# Reading an Interface Residue by Residue: A Nanobody Against an XRE-Family Regulator

The target is an XRE-family transcriptional regulator from Micrococcaceae, a protein with a helix-turn-helix domain of the kind that typically binds DNA; the sequence shown may be one domain of it. The binder is a nanobody of 121 residues. Both chains are numbered sequentially from their first residue.

Target sequence: MNGSTPSDPRPSDPPSTARIGQALREARAMEGLSQRIIAELSGISERTLRDIERGSPSPSLGSVLAVAETLGMTLEARR

Starting nanobody: EVQLVESGGGLVQPGGSLRLSCAASGSTSSIILMAWYRQAPGKGRELVAGILRDGSTDYADSVKGRFTISRDNAKNTLYLQMNSLRPEDTAVYYCAFYRYSSGSGSLLSYWGQGTLVTVSS

Modelled complex:
Amino acid sequence: MNGSTPSDPRPSDPPSTARIGQALREARAMEGLSQRIIAELSGISERTLRDIERGSPSPSLGSVLAVAETLGMTLEARR
Amino acid sequence: EVQLVESGGGLVQPGGSLRLSCAASGSTSSIILMAWYRQAPGKGRELVAGILRDGSTDYADSVKGRFTISRDNAKNTLYLQMNSLRPEDTAVYYCAFYRYSSGSGSLLSYWGQGTLVTVSS
Repeated sequence: MNGSTPSDPRPSDPPSTARIGQALREARAMEGLSQRIIAELSGISERTLRDIERGSPSPSLGSVLAVAETLGMTLEARR
Repeated sequence: EVQLVESGGGLVQPGGSLRLSCAASGSTSSIILMAWYRQAPGKGRELVAGILRDGSTDYADSVKGRFTISRDNAKNTLYLQMNSLRPEDTAVYYCAFYRYSSGSGSLLSYWGQGTLVTVSS
């Protein structure tokens, strides 16, 4: 997160948690799978998955990675 | 390698019932999710019902109380009992089985060819 606005760490960019959460939600929606199914497969609660998809910073990195792996996705750190 | 064949579709009047079957060949011991999807003409594919390895189920809101997903592990077959059918249920129905690949852990899916259900007077 960078910047003082609630929705944009830089003036034009959303926070990384929001971008990642949206990407995971879109991948789940593309498969047509419910949050309940993805949460169960990922070993997390449905509430944690909702928080992840909303871009909340509170879920652990481990939970976010578990969801990505459930959906056949990888997360990368880039310069 | 898993191959899936759906059957049981057909023409039925509103209020009627059908039972769909999805016969699997090949090893299914590593399957973690079995599901029914449907695709109506001109629309996207949607999840109808799913059953996880532990037996927990999930249903689309539009079918709750009318459809029941079940499986028979001895026959290697997934079922969808469809009751109180409506014209809006008209679609091609597909079964899908999911597993993780060995090694990488990627989610893999296997799909049948589909069976047509038409609900019309």

The site combined helical residues, among them Glu31, Arg36, Ile37, Glu40, Leu41, Glu69 and Thr70, with loop residues Gly32, Leu33, Ser34 and Gly72. It therefore offered a greasy center, several charges and some accessible backbone. In the starting model, binder Ile32 and Leu33 (CDR1) and Leu52 (CDR2) covered target Leu33, Ile37, Glu40 and Leu41. Binder Asp58 hydrogen-bonded to target Ser34, while binder Asp54 sat near target Glu40, a residue of like charge. Tyr100 in CDR3 rested against target Thr70.

Every structure, gain, loss and neutral result described here was computed, not measured.

## 1. Gly105Lys + Ser106Thr

The first candidate changed two neighboring CDR3 residues, Gly105Lys + Ser106Thr, and was predicted to boost binding by a large margin. Neither original residue had a steady target contact. Afterward, the backbone of Lys105 hydrogen-bonded to target Glu69 and its side chain lay against that residue, while the Thr106 side chain hydrogen-bonded to the Glu69 backbone and touched Gly72. Nearby, Tyr100 gained a hydrogen bond to the Leu41 backbone, and Leu107 gained contact with Leu41 and a backbone pairing with Thr70. A positive charge beside an acidic residue probably helped, though the pair was not separated. Both replacements entered the baseline.

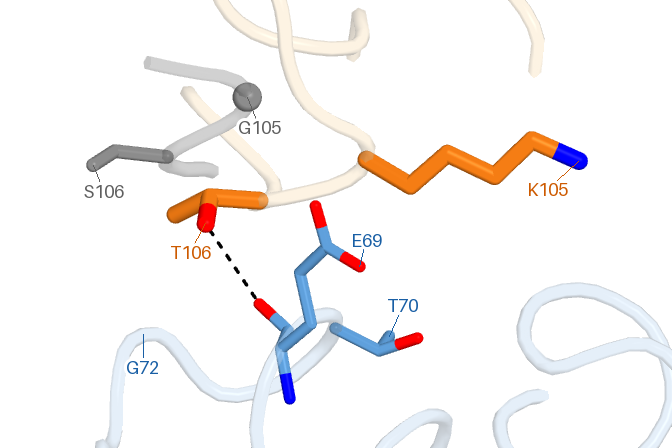
Gly105Lys and Ser106Thr beside target Glu69, Thr70 and Gly72, with the old side chains in gray, the new ones in orange and the target's residues in blue. Each close-up shows one of several predicted models, with close polar atoms joined by dashes; the text goes by what most predictions agree on, which may be fewer bonds.

## 2. Leu33Phe + Leu52Ile + Ser104Asn

This candidate carried one replacement in each CDR: Leu33Phe, Leu52Ile and Ser104Asn. Predicted binding was reduced. Phe33 still covered target Leu33 and Ile37, and Ile52 added Ile37 to the existing contacts with Glu40 and Leu41. However, the whole pose shifted: binder Ile32 left Leu41, and the Lys105 backbone lost its hydrogen bond to Glu69. Changed side-chain shape in the greasy center may have forced the shift, but the three replacements cannot be told apart. The baseline stayed as it was.

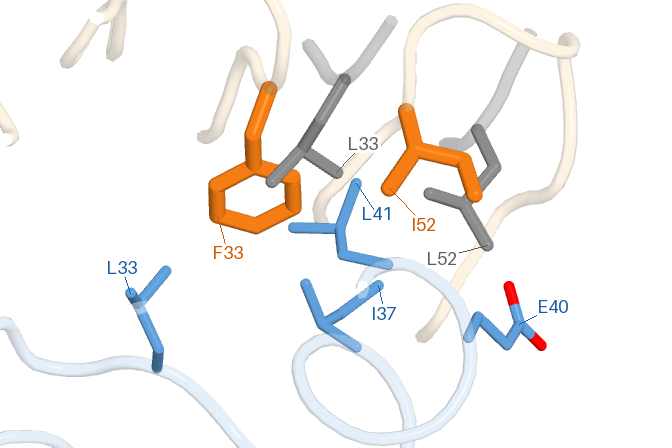
Leu33Phe and Leu52Ile near target Leu33, Ile37, Glu40 and Leu41.

## 3. Leu52Met

Here a single CDR2 residue changed, Leu52Met, and the replacement was computed to be unfavorable. Leu52 had touched target Glu40 and Leu41; Met52 kept both and reached Ile37 as well. The losses lay in CDR3, where Lys105 and Thr106 gave up their hydrogen bonds to Glu69 and Thr106 no longer met Gly72. The longer, more flexible side chain may have fitted less well with the rest of this interface. Leu52 was retained.

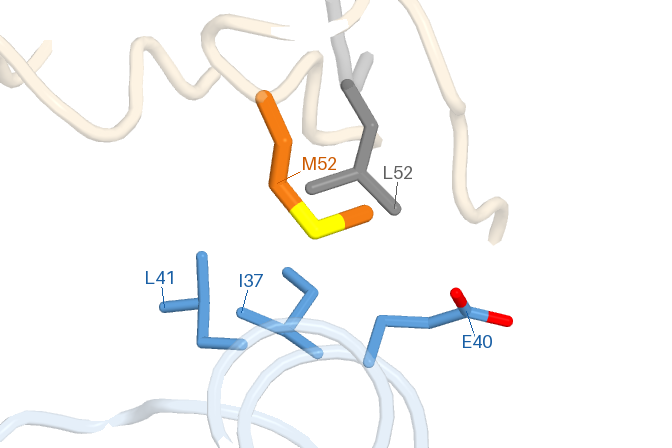
Leu52Met near target Ile37, Glu40 and Leu41.

## 4. Thr106Gln

Thr106Gln tested one of the newer CDR3 residues alone, and predicted affinity decreased. Thr106 had hydrogen-bonded through its side chain to the Glu69 backbone and rested on Gly72. Gln106 kept the Gly72 contact but not the hydrogen bond. Glutamine is also polar, so polarity alone was evidently not enough; its greater length may have suited this spot poorly. The baseline kept Thr106.

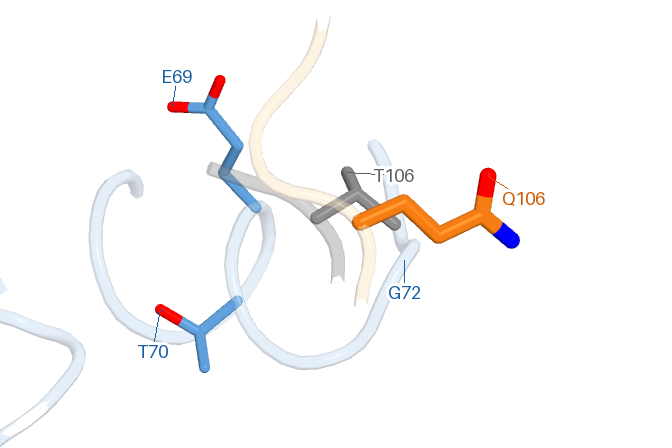
Thr106Gln near target Glu69, Thr70 and Gly72.

## 5. Ser104Thr + Lys105Asn

Two adjacent CDR3 residues changed in this candidate, Ser104Thr + Lys105Asn, and it was predicted to diminish binding greatly. In the baseline, Ser104 only grazed target Glu69, whereas Lys105 lay against it and hydrogen-bonded to it through its backbone. The model gave no reliable placement for the variant, so its new contacts cannot be read. Losing lysine's positive charge beside Glu69 is a plausible contributor, but the pair was tested together. Neither replacement was kept.

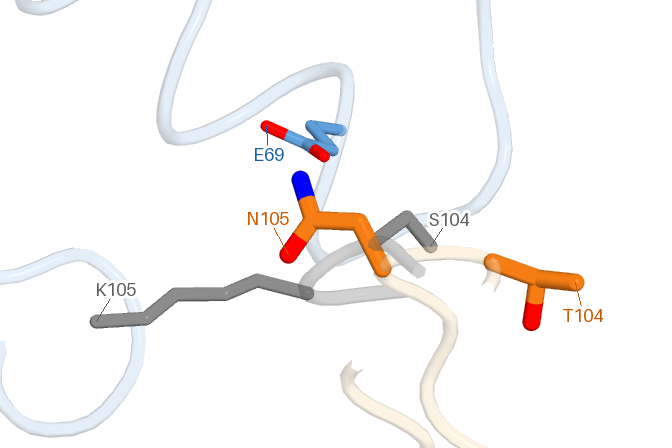
Ser104Thr and Lys105Asn near target Glu69, with the variant laid onto the earlier design's pose.

## 6. Leu33Ile + Tyr98Arg + Leu107Tyr

The replacements were Leu33Ile in CDR1 with Tyr98Arg and Leu107Tyr in CDR3. Together they were computed to be strongly unfavorable. Previously, binder Leu33 covered target Leu33 and Ile37, Tyr98 covered target Leu33, and Leu107 touched Leu41 and Thr70 while pairing with Thr70 through its backbone. No trustworthy pose emerged for the variant. Placing a charged arginine where an aromatic ring had met a leucine may have hurt, although the individual effects remain unknown. The baseline was unchanged.

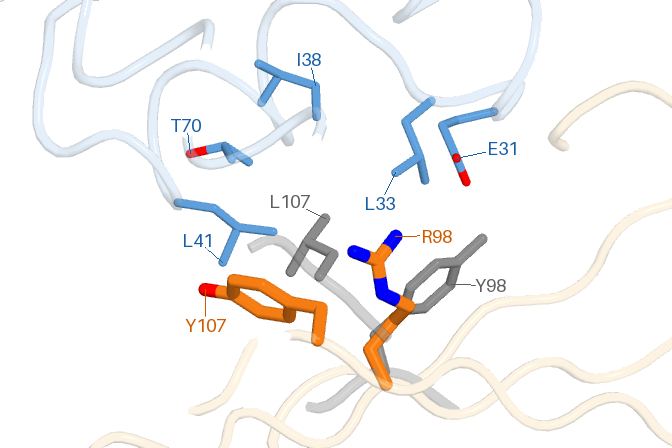
Tyr98Arg and Leu107Tyr near target Glu31, Leu33, Ile38, Leu41 and Thr70, with the variant laid onto the earlier design's pose.

## 7. Tyr98Thr + Lys105Ala + Thr106Pro

With Tyr98Thr, Lys105Ala and Thr106Pro combined in CDR3, predicted binding was reduced. Thr98 made no steady contact where Tyr98 had covered target Leu33. Ala105 lost the Glu69 interactions and only brushed Gly72, while Pro106 lost its predecessor's hydrogen bond to the Glu69 backbone. Leu107, though unaltered, also lost Leu41 and its backbone pairing with Thr70. Less side-chain reach at 98 and 105 probably contributed to this broad loss. All three replacements were dropped.

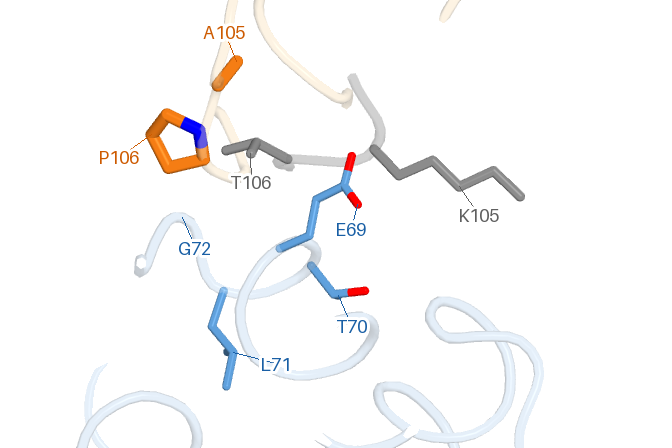
Lys105Ala and Thr106Pro near target Glu69, Thr70, Leu71 and Gly72.

## 8. Tyr100Phe

Tyr100Phe removed a single hydroxyl group from CDR3, and predicted binding was improved. The Tyr100 side chain had hydrogen-bonded to the backbone of target Leu41. Phe100 could not, but its ring lay against Leu41 instead. A wholly nonpolar ring seems to have suited this leucine better than the hydrogen bond did. Because the replacement stood alone, the predicted gain belongs to it, and Phe100 joined the baseline.

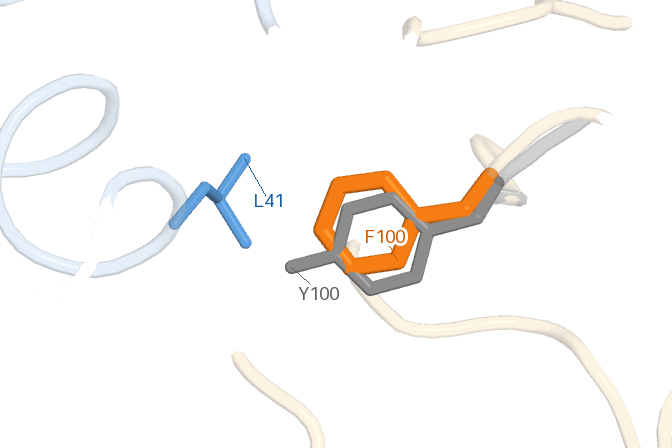
Tyr100Phe near target Leu41.

## 9. Leu52Phe + Thr106Ala

This candidate paired Leu52Phe in CDR2 with Thr106Ala in CDR3; predicted affinity decreased sharply. Phe52 touched Ile37, Glu40 and Leu41, one residue more than Leu52 had. Ala106 paired with Glu69 backbone to backbone, but the threonine side chain's hydrogen bond and its contact with Gly72 were gone. Asp58 also lost contact with Ile37. The bulky ring may have disturbed its surroundings, though the cause could lie at either position. The baseline kept Leu52 and Thr106.

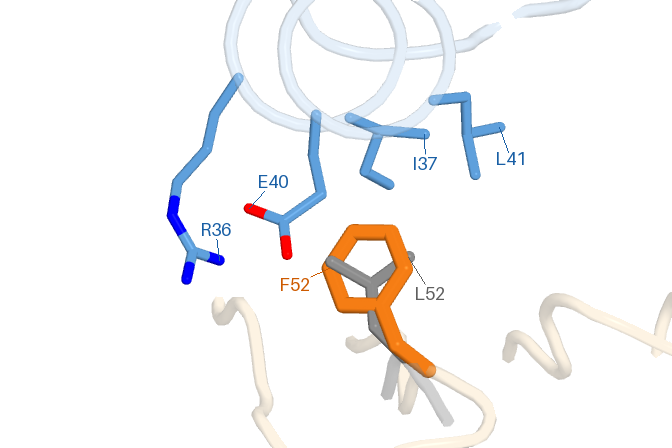
Leu52Phe near target Arg36, Ile37, Glu40 and Leu41.

## 10. Ile32Leu + Leu52Glu

Ile32Leu in CDR1 and Leu52Glu in CDR2 were tried together and were predicted to diminish binding greatly. Ile32 had rested on target Leu41, and Leu52 on Glu40 and Leu41. The variant's pose was too uncertain to interpret. Glu52 would bring a negative charge toward the acidic Glu40 and the greasy Leu41, a likely source of trouble, whereas Ile32Leu was a mild change whose own effect is unknown. Neither was carried forward.

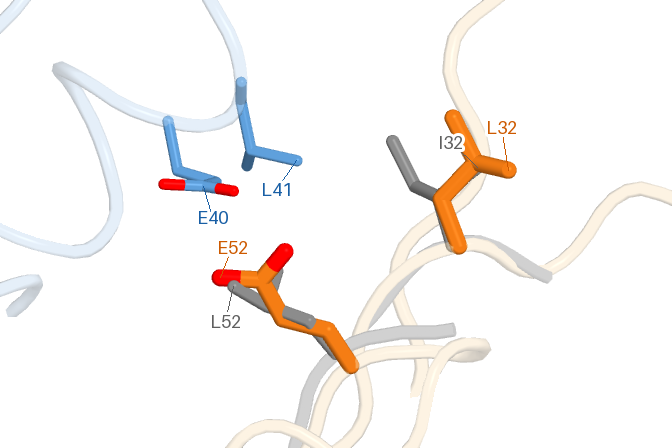
Ile32Leu and Leu52Glu near target Glu40 and Leu41, with the variant laid onto the earlier design's pose.

## 11. Leu33Tyr + Ser56Ile + Leu107Arg

One residue changed in each CDR: Leu33Tyr, Ser56Ile and Leu107Arg. The combination was computed to be unfavorable. Tyr33 still covered target Leu33 and Ile37, and Ile56, unlike Ser56, which had skimmed Arg36, lay against Glu40. Arg107, however, had no steady contact where Leu107 had met Leu41 and Thr70. The pose shifted, and Lys105 lost its interactions with Glu69. Exchanging a greasy residue for a charged one at 107 may explain part of this. The baseline stood.

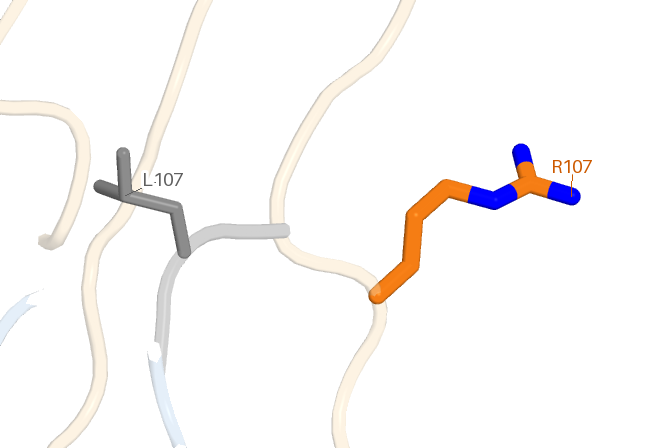
Leu107Arg, with the old binder laid onto the new pose and no target residue close enough to be drawn.

## 12. Leu33Met + Thr57Ser + Ser104Arg

The next combination, Leu33Met + Thr57Ser + Ser104Arg, also spanned all three CDRs, and predicted binding was greatly reduced. In the baseline, binder Leu33 covered target Leu33 and Ile37, the Thr57 backbone hydrogen-bonded to Arg36, and Ser104 barely met Glu69. The variant had no dependable pose, so the contacts do not reveal which replacement mattered. All three original residues remained.

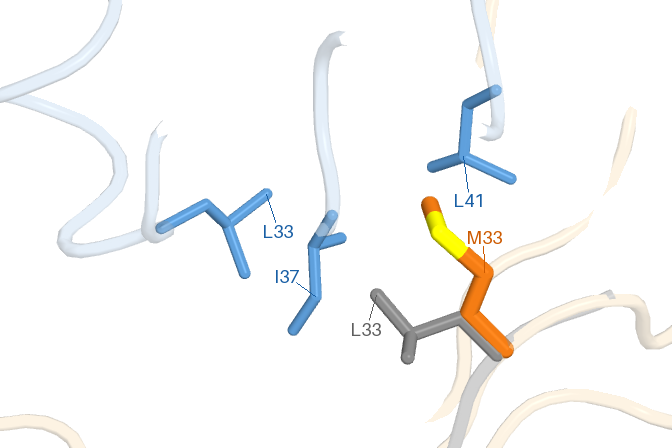
Leu33Met near target Leu33, Ile37 and Leu41, with the variant laid onto the earlier design's pose.

## 13. Thr57Ser + Tyr98Asn

Thr57Ser in CDR2 was combined with Tyr98Asn in CDR3, and predicted affinity fell by a large margin. Thr57 had supplied a backbone hydrogen bond to target Arg36, and Tyr98 had covered target Leu33. Again, the modelled placement was not reliable. Asparagine is smaller and more polar than tyrosine and has no aromatic ring, so it probably suited Leu33 less well, but Thr57Ser may have contributed. The baseline was not altered.

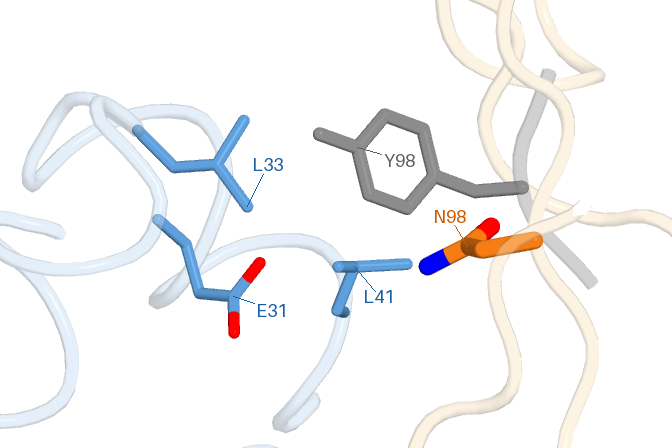
Tyr98Asn near target Glu31, Leu33 and Leu41.

## 14. Ser101Arg + Ser104Thr

Ser101Arg + Ser104Thr altered two CDR3 residues at the margin of the interface, and the pair was predicted to boost binding. Neither Ser101 nor Arg101 made a steady target contact, and Thr104 grazed Glu69 just as Ser104 had. The contacts therefore do not explain the improvement, and the pair does not show which replacement mattered. Both were carried forward.

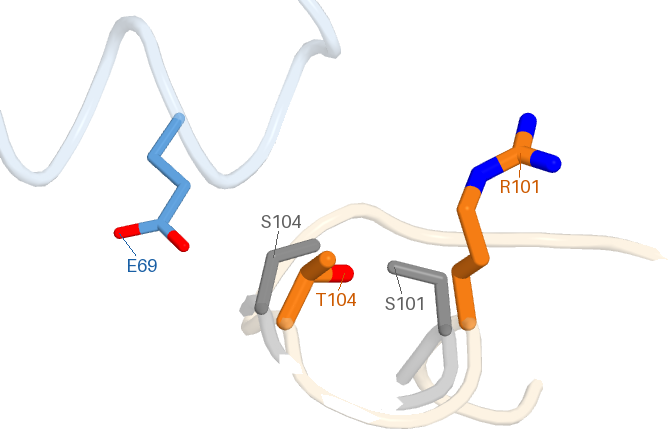
Ser101Arg and Ser104Thr near target Glu69.

## 15. Leu52Met + Asp54Ser + Ser102Pro

This candidate joined Leu52Met and Asp54Ser in CDR2 to Ser102Pro in CDR3, and was computed to be favorable. Met52 touched Ile37 and Glu40 but no longer Leu41. Asp54 had placed a negative charge near Glu40; Ser54 hydrogen-bonded to it, as did the unaltered Ser56. Residue 102 had no steady contact before or after. Some contacts were lost, including binder Leu33 against target Leu33. Relief of the like-charge clash is a reasonable partial explanation, but the three were never separated. All joined the baseline.

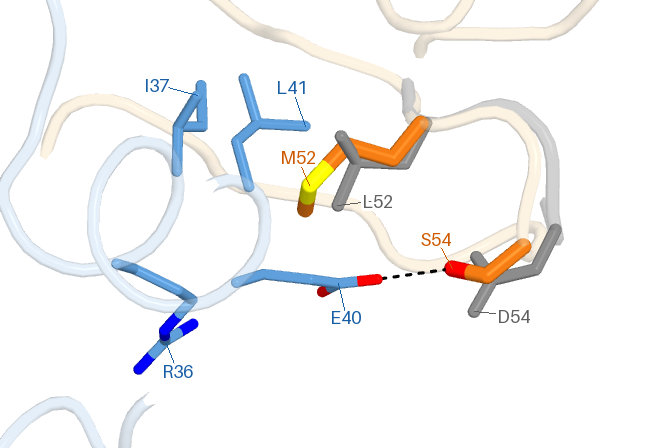
Leu52Met and Asp54Ser near target Arg36, Ile37, Glu40 and Leu41.

## 16. Ile32Arg + Asp58Ser

Ile32Arg in CDR1 and Asp58Ser in CDR2 made up this candidate, which was predicted to diminish binding greatly. Ile32 had rested on target Leu41, which Arg32 barely met. Asp58 had hydrogen-bonded to Ser34 and touched Arg36 and Ile37; Ser58 kept only Ile37. A charged residue facing a leucine, and the loss of a negative charge beside Arg36, are both plausible causes. The baseline kept Ile32 and Asp58.

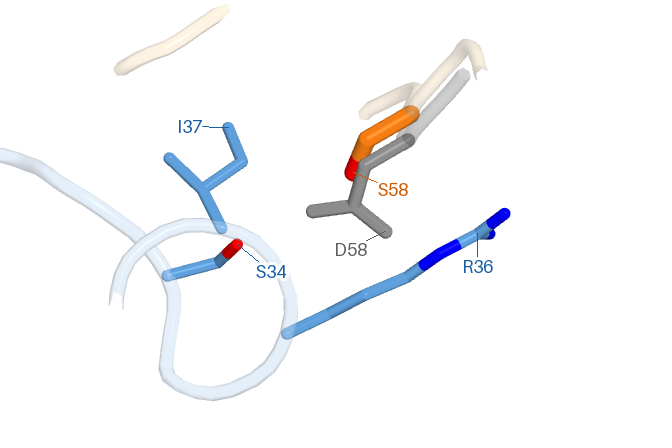
Asp58Ser near target Ser34, Arg36 and Ile37.

## 17. Ile32Lys + Ser54Ala

With Ile32Lys in CDR1 and Ser54Ala in CDR2, predicted binding was reduced. Lys32 only skimmed Leu41, where Ile32 had rested firmly. Ala54 remained near Glu40 but could not replace the serine side chain's hydrogen bond. Met52 regained contact with Leu41, evidently without making up the difference. A charge facing a leucine and a missing polar group may both have counted. The two replacements were set aside.

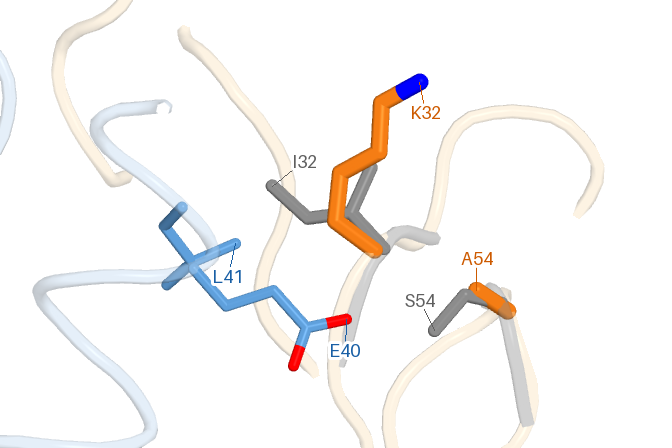
Ile32Lys and Ser54Ala near target Glu40 and Leu41.

## 18. Ser56Asp + Asp58Pro + Thr106Ser

The last candidate combined Ser56Asp and Asp58Pro in CDR2 with Thr106Ser in CDR3, and predicted affinity decreased greatly. Asp56 formed a salt bridge with Arg36 but gave up the hydrogen bond to Glu40 and put a like charge near it. Pro58 kept Ile37 but lost Ser34 and Arg36, and Ser106 lost the hydrogen bond to the Glu69 backbone. Proline's nonpolar side chain could not replace the aspartate's interactions, though no single replacement can be blamed. The baseline remained that of candidate 15.

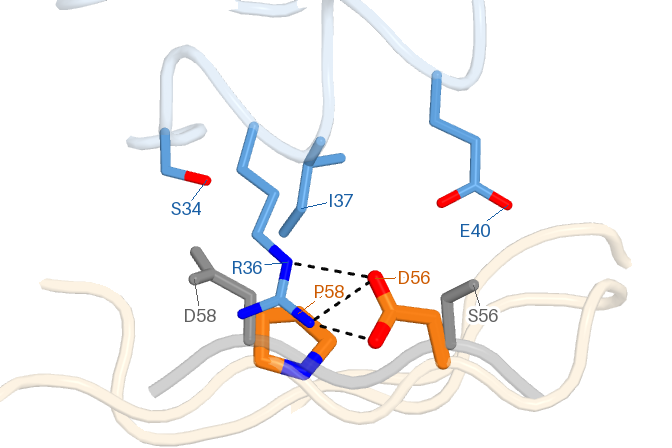
Ser56Asp and Asp58Pro near target Ser34, Arg36, Ile37 and Glu40.

## The Final Design

Candidate 15 was thus the best overall, with predicted binding far better than that of the starting nanobody and a confidently modelled interface. It carried Leu52Met, Asp54Ser, Tyr100Phe, Ser101Arg, Ser102Pro, Ser104Thr, Gly105Lys and Ser106Thr.

Final nanobody: EVQLVESGGGLVQPGGSLRLSCAASGSTSSIILMAWYRQAPGKGRELVAGIMRSGSTDYADSVKGRFTISRDNAKNTLYLQMNSLRPEDTAVYYCAFYRFRPGTKTLLSYWGQGTLVTVSS

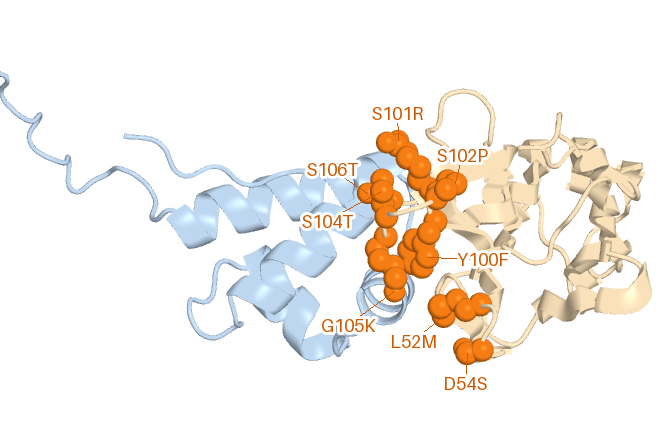
The whole final complex, with the target in pale blue, the binder in pale orange and the side chains that differ from the start as orange spheres.

## What This Target Wants from a Binder

The predictions favor a greasy center. Binder position 32 should stay nonpolar against target Leu41, since arginine and lysine both lost contact there, each in a losing combination. Leucine at 33 and 107 and tyrosine at 98 outlasted every alternative tried, though always alongside other replacements. At 100, phenylalanine was better than tyrosine in a direct comparison.

Around that center, polarity and charge need matching. Near target Glu40, the predictions favor serine at 54 and 56 and advise against added negative charge. Aspartate at 58 suits Ser34 and Arg36; serine and proline there both lost the Ser34 hydrogen bond. Lysine at 105 suits Glu69, and threonine at 106 reaches its backbone. Glutamine at 106 was worse on its own, while alanine, proline and serine appeared only in losing mixtures.

Some lessons remain open. Methionine at 52 was unfavorable alone in an early baseline yet part of a later gain, so its value may depend on its neighbors. The benefits that came with changes at 101, 102 and 104 have no explanation in the contacts. Throughout, an added contact did not guarantee a better prediction: what counted was whether the rest of the interface held.